# Fitting a nanobody to a GYD family protein

The site on this GYD family protein poses a mixed chemical problem: a helix bearing both nonpolar and charged side chains lies beside a largely polar strand. A binder that covers such a surface must fit its shape and compensate the polar groups it takes out of water.

Target sequence: MPHYISLIRYTQQGAANIKESPKRLDAAKKAAKAAKGKVHSWFLTMGKYDAVIISEFPDDETAARFLLSTGAAGNVSTQTLKAFTEDEFRKIAGSL

Starting nanobody (VHH) sequence: EVQLVESGGGLVQAGGSLRLSCAASGFTLSKFITYWYRQAPGKEREWVAAIGTNNQQMYADSVKGRFTISRDNSKNTVYLQMNSLKPEDTAVYYCNVNNFFFSPSAIDYWGQGTQVTVSS

Modelled complex:
């Protein structure tokens, strides 16, 4: 199942409402599971980005619908990378 | 009345470019996630690109680096700039607006589609 890494910055609205962020994350985890996906990891970060999410979804369309929706309320902005595991990378490199 | 109208399709040689438009009436596009899909003859409709309410973009692997989705709020229109077109890009292209993933409201608006044909 494809992996995705999402780089997150809180908007001014999201930072002002930071106390609600854990509830939004819990809701997002439930919704990801309902979409046959999974939020593997969530990290609060220091630096250019405020958080990083590592997730799995069945396909790119499901990931787009879910991950773009996380920004729709205006609390965060996201940039998402499609990611490959080390095992997947080894298979790609071995087929070259 | 809610309406989405695609335009800008046509016949183009491989390596060429087209810009598709999806104009909305009856609602404000920038409040929703807008998607582009395509459907080739005899195939299932596949997702191509999406643009979020905060202008975040996501692309299918098959078009990444060649296609660019954008939005012009003053014209209530979303665009798909398609560069380096290949015969495999031949399809009817549809725009779609639906609810946010977490919203309980059922909204799922589709345009009529615009034909893109890429000759080899």

All structures here are predicted, and the outcomes are computed from them rather than measured. Each variant is built on, and compared with, the best design so far, called the incumbent. Swaps are always in the binder, and numbering is sequential along each chain rather than by an antibody scheme.

## 1. I51R + Q56R + F102Y

Two arginines enter CDR2, and CDR3's Phe102 gains a hydroxyl. The starting design has no reliable placement, so the old contacts are unknown. This variant comes out behind in the prediction. It is also unplaced, leaving no structural explanation.

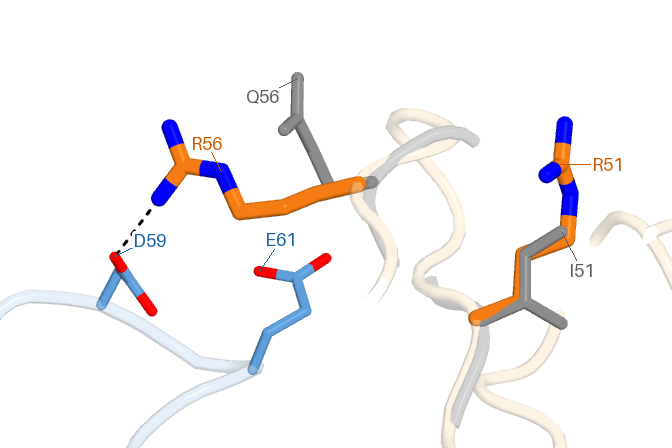
Q56R and I51R near target Asp59 and Glu61, with the old binder laid onto the new pose (old side chains gray, new ones orange, target residues blue). These views use one predicted model apiece and draw its polar contacts as dashes; only those that persist from model to model count as bonds in the text.

## 2. T53S + N96R + F100Y

Binder Thr53 loses a methyl, Asn96 becomes cationic and Phe100 gains a hydroxyl, again with no known prior contacts. The prediction puts the variant behind the start. Its docking remains too uncertain to suggest why.

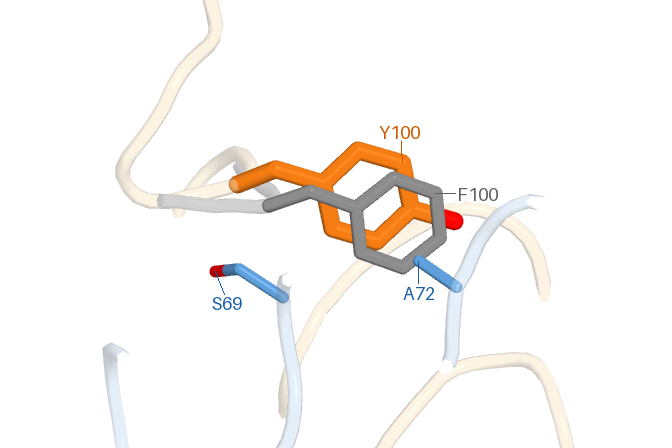
F100Y beside target Ser69 and Ala72.

## 3. L29I + N54D + Q56D

CDR1's Leu29 changes its branching, and two CDR2 amides become carboxylates. This variant comes out far ahead in the prediction and becomes the incumbent.

A defined interface appears. Binder Asp54 rests on target Ser77 and hydrogen-bonds to Thr78, including its backbone. Binder Asp56 lies against target Leu68, Thr78, Gln79 and Thr80, hydrogen-bonding to both threonines and the Thr80 backbone. Since binder Ile29 makes no consistent contact, the aspartates probably supply the gain, as short acceptors suited to the strand's donors.

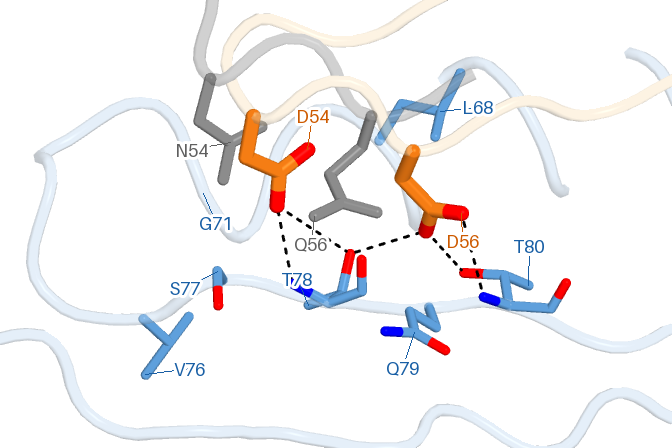
Q56D and N54D with target Leu68, Gly71 and Val76 through Thr80.

## 4. I51V + D54G + N98W

Binder Asp54 bonds to target Thr78, while binder Ile51 and Asn98 graze target Leu68 and Arg65, respectively. Swapping all three leaves the variant far behind in the prediction, without a dependable pose. Losing the carboxylate at the strand is a plausible cause, though the bulky tryptophan may contribute.

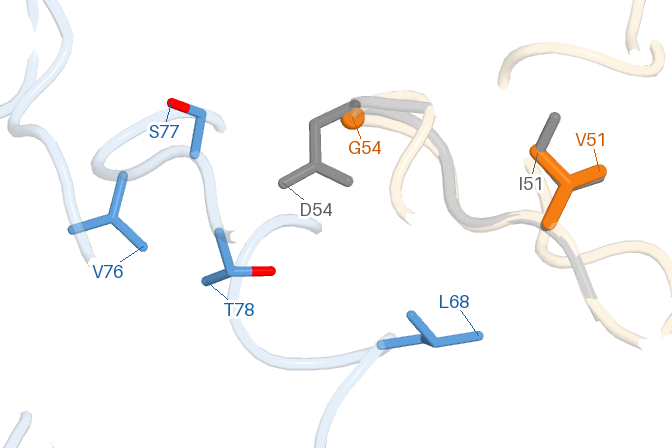
D54G and I51V, overlaid on the incumbent's pose, with target Leu68, Ser77 and Thr78.

## 5. I33L + Y35V + N98W

In CDR1, Ile33 sits against target Leu68 and Ser69. Binder Tyr35 leans on target Arg65, which binder Asn98 brushes. The variant comes out far behind.

Binder Leu33 meets target Arg65 and Leu68, but Val35 loses steady contact. New binder contacts, from Trp98 and Asn96 to target Arg65 and from Thr53 to target Ala72, apparently cannot make up for the altered CDR1 fit.

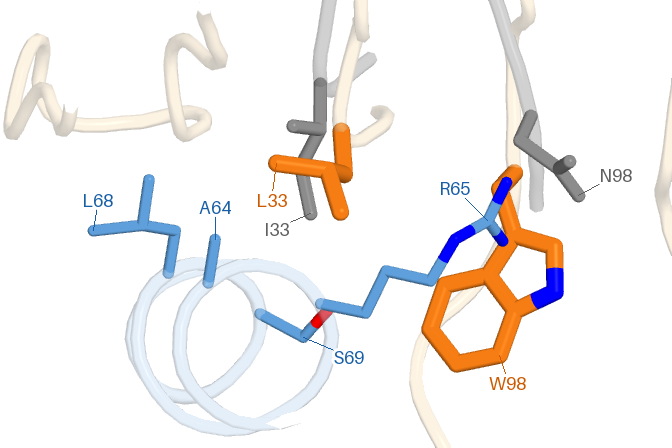
I33L and N98W with target Ala64, Arg65, Leu68 and Ser69.

## 6. A50S + D56N + Y59N

The binder's strand-bonding Asp56 becomes an amide. Binder Ala50, which skims target Ala64 and Leu68, and binder Tyr59, which skims target Asp60, also change. In the prediction this variant falls far behind and cannot be reliably placed. Asparagine trades an acceptor for a donor and removes the charge, which may disrupt the threonine hydrogen bonds.

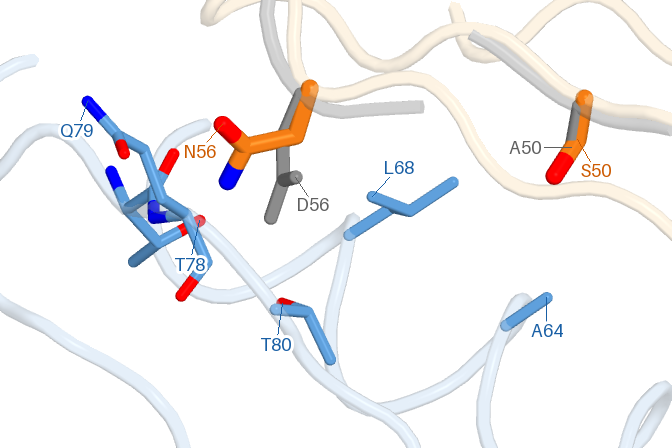
D56N and A50S, overlaid on the incumbent's pose, with target Ala64, Leu68, Thr78 and Thr80.

## 7. F100G + F101L

Two CDR3 rings are removed. Binder Phe100 covers target Ser69 and Ala72; binder Phe101 contacts target Ala35, Arg65 and Phe66, and its backbone bonds to Ser69. The variant lands far behind, with an uncertain pose. Reduced nonpolar contact and a more flexible loop may be too costly in this background.

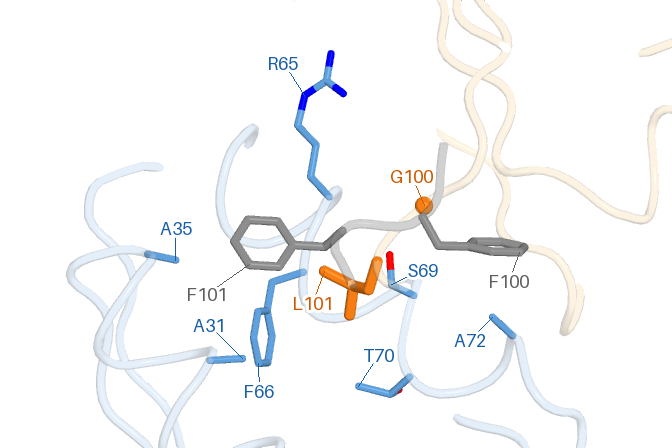
F101L and F100G, overlaid on the incumbent's pose, with target Ala35, Arg65, Phe66, Ser69 and Ala72.

## 8. I51V + D56G + N98L

Binder Asp56 loses the side chain that bonds to target Thr78 and Thr80, while the binder's lightly engaged Ile51 and Asn98 also change. The result is far behind in the prediction. No trustworthy pose remains, consistent with Asp56 acting as an anchor.

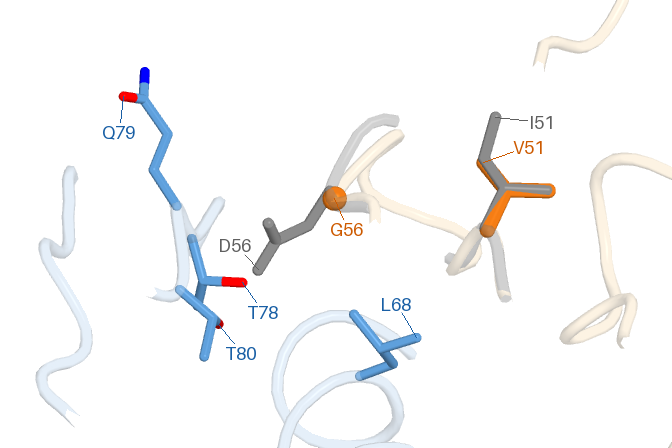
D56G and I51V, overlaid on the incumbent's pose, with target Leu68 and Thr78 through Thr80.

## 9. T53V + F100G + F101L + A106K

The helix-facing binder rings Phe100 and Phe101 are swapped again. Joining them are binder Thr53, which grazes target Gly71 and Ala72, and binder Ala106, which has no steady partner. This variant comes out ahead in the prediction, and all four swaps carry forward.

Binder Val53 settles on target Ala72, while Gly100 only brushes target Ser69. Binder Leu101 contacts target Arg65, Phe66 and Ser69, keeping the backbone bond, and binder Phe102 gains target Thr70. Comparison with variant 7 shows that T53V, A106K or both make the difference. Valine's nonpolar fit is the likelier explanation, since Lys106 makes no consistent contact.

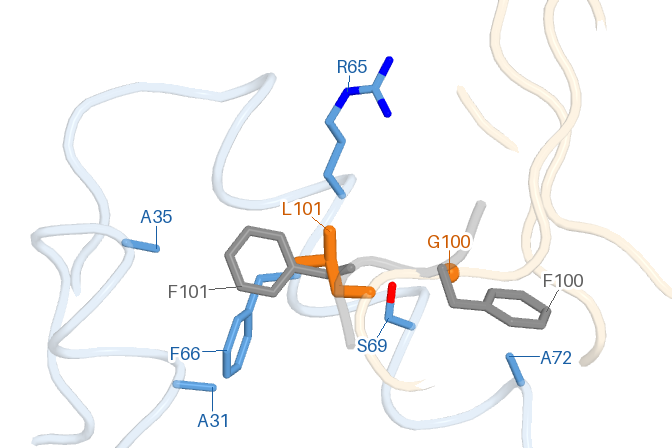
F101L and F100G with target Ala35, Arg65, Phe66, Ser69 and Ala72.

## 10. N99R + I107V

In CDR3, Asn99 lightly touches target Ala72, and Ile107 has no regular partner. The prediction places this variant ahead, making it the incumbent. Binder Arg99 still only grazes target Ala72 and Val107 remains unengaged, so the contacts do not explain the gain.

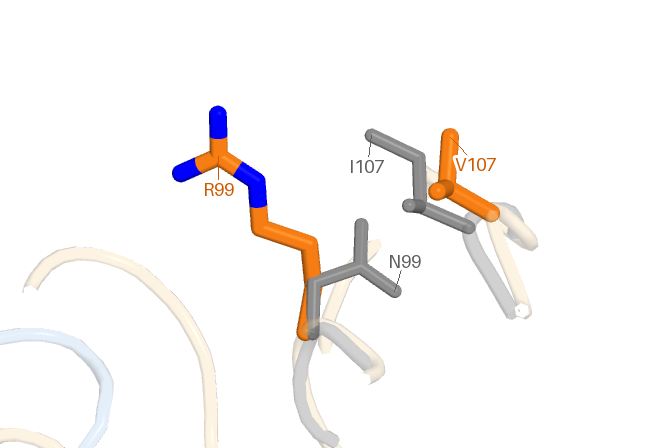
N99R and I107V, with no target residue close enough to draw.

## 11. G52N + N96Y + F102N

Binder Phe102 nestles among target Ala31, Phe66, Ser69 and Thr70. Binder Gly52 and Asn96 skim target Leu68 and Arg65, respectively. With these swapped, the variant comes out far behind and lacks a reliable pose. A small amide probably cannot fill the ring's place, and the two enlarged residues may add crowding.

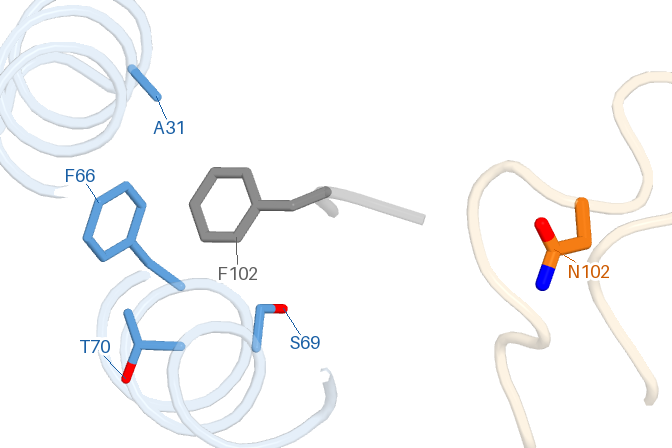
F102N, overlaid on the incumbent's pose, with target Ala31, Phe66, Ser69 and Thr70.

## 12. D56A + G100I

Binder Asp56, bonded to the target strand, is shortened, while binder Gly100, just touching target Ser69, grows. This pair finishes far behind in the prediction.

Binder Ala56 only grazes target Leu68 and Thr78. Binder Ile100 now covers target Ser69 and Ala72, and binder Asp54 reaches target Gly71, but the added packing seems a poor exchange for the lost hydrogen bonds.

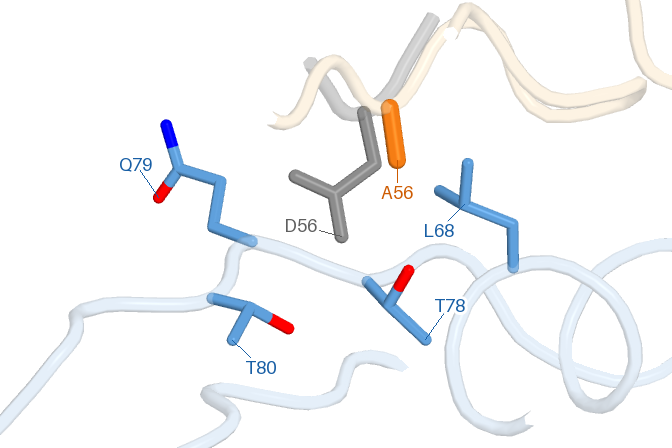
D56A with target Leu68, Thr78, Gln79 and Thr80.

## 13. I33G + Y35F + Y59M

These swaps alter binder Ile33 on target Leu68 and Ser69, binder Tyr35 on target Arg65, and binder Tyr59 near target Asp60. The variant trails far behind the incumbent.

Binder Phe35 contacts target Ala64 and Arg65, but Gly33 and Met59 hold nothing steadily. The binder also loses Met58's contact with target Leu67, Asp61's with target Lys82, and Leu101's backbone bond to target Ser69. Removing Ile33 may loosen the wider interface.

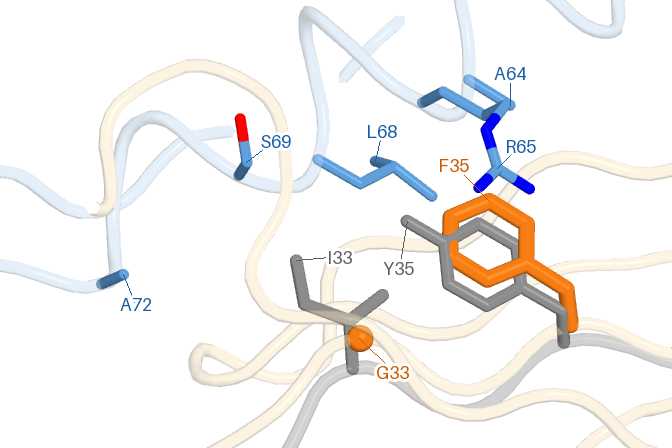
Y35F and I33G with target Ala64, Arg65, Leu68, Ser69 and Ala72.

## 14. V53T + D54N + N55G + L101F

Three binder residues revert: Val53 and Leu101 on the target helix, and Asp54 on the strand. Binder Asn55, with no steady contact, becomes glycine. The prediction leaves this variant far behind.

Binder Asn54 bonds to the backbone of target Val76 instead of Thr78. Binder Asp56 shifts toward target Ser77 and the Thr78 backbone, losing Leu68, Gln79 and the Thr80 backbone bond. Binder Thr53 only skims the helix, while Phe101 keeps target Phe66 and the Ser69 bond. The shifted strand bonding is a likely cause.

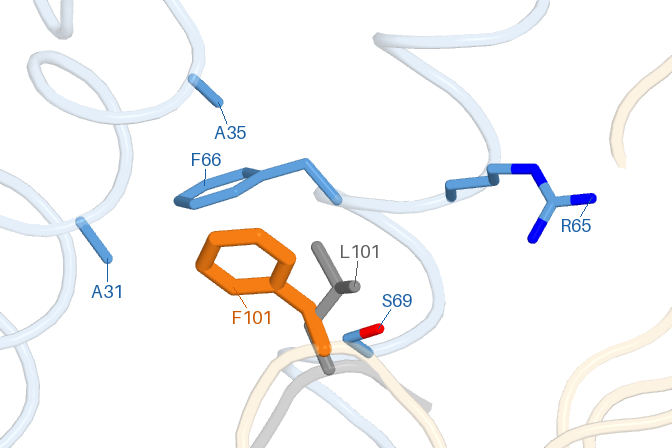
L101F with target Ala31, Ala35, Arg65, Phe66 and Ser69.

## 15. I51R + N98S

Binder Ile51 and Asn98 make glancing contact with target Leu68 and Arg65, respectively. The variant comes out about level in the prediction, and the incumbent stays.

Both new residues remain peripheral. Binder Tyr37 and Asn96 gain interactions with target Arg65, while binder Met58 and Asp61 lose packing against target Leu67 and Lys82. These changes may cancel.

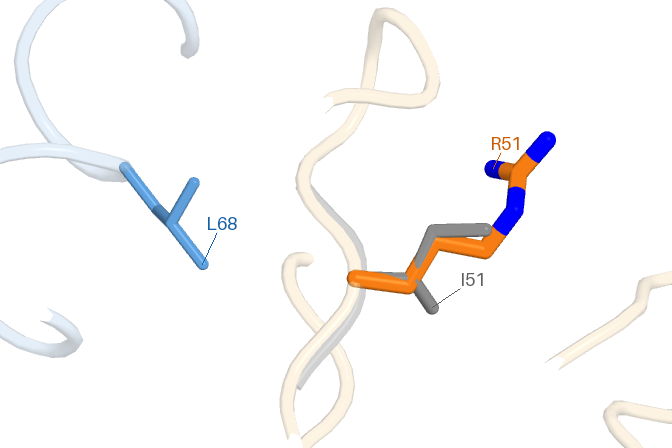
I51R beside target Leu68.

## 16. D56Y + R99M + G100L

A ring replaces binder Asp56 at the target strand. Binder Arg99 and Gly100, which brush target Ala72 and Ser69, take nonpolar side chains. This variant comes out far behind, with no dependable placement. Tyrosine probably cannot reproduce the compact carboxylate's hydrogen bonds, although its effect is not isolated.

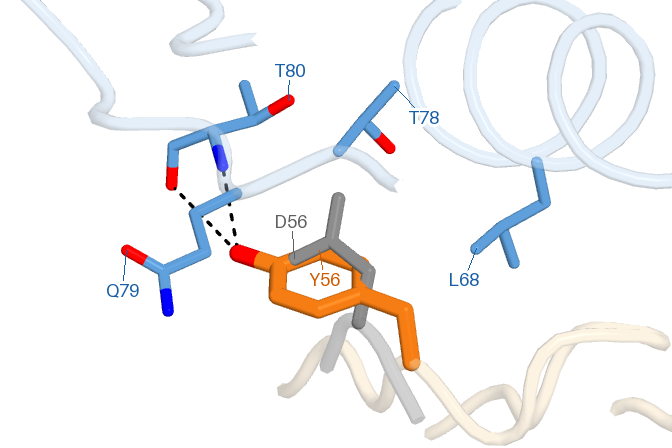
D56Y with target Leu68, Thr78, Gln79 and Thr80.

## What this target wants from a binder

The best design is variant 10, carrying L29I + T53V + N54D + Q56D + N99R + F100G + F101L + A106K + I107V. It comes out far ahead of the start, with a confidently predicted interface.

Final sequence: EVQLVESGGGLVQAGGSLRLSCAASGFTISKFITYWYRQAPGKEREWVAAIGVDNDQMYADSVKGRFTISRDNSKNTVYLQMNSLKPEDTAVYYCNVNRGLFSPSKVDYWGQGTQVTVSS

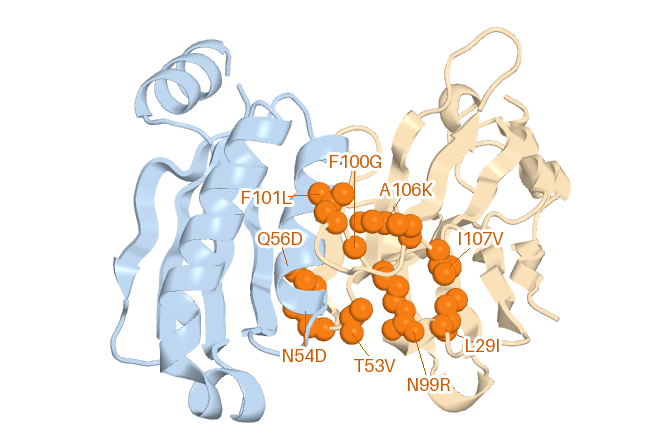
The final complex, with the target pale blue, the binder pale orange and side chains that differ from the start as orange spheres.

At the target strand, the predictions favor aspartates at binder positions 54 and 56, hydrogen-bonding to target Thr78 and Thr80. Every variant that replaces either falls far behind, though always alongside other swaps.

Along the helix, they favor nonpolar packing: binder Ile33 on target Leu68, Val53 on target Ala72, Met58 around target Ala64 and Leu67, and Leu101 and Phe102 around target Phe66. Binder Tyr35, Tyr37 and Trp47 cover the region around target Glu61 and Arg65, and binder Asp61 forms a salt bridge with target Lys82, despite lying near target Asp60. Binder positions 37, 47, 58 and 61 are never swapped, so their roles rest on modelled contacts alone.

The predictions argue against replacing either CDR2 aspartate at the strand, even with asparagine, or shrinking binder Ile33, Tyr35 or Phe102. The rings at binder positions 100 and 101 are dispensable only with accompanying swaps, and extra packing elsewhere does not appear to substitute for the hydrogen bonds to the strand.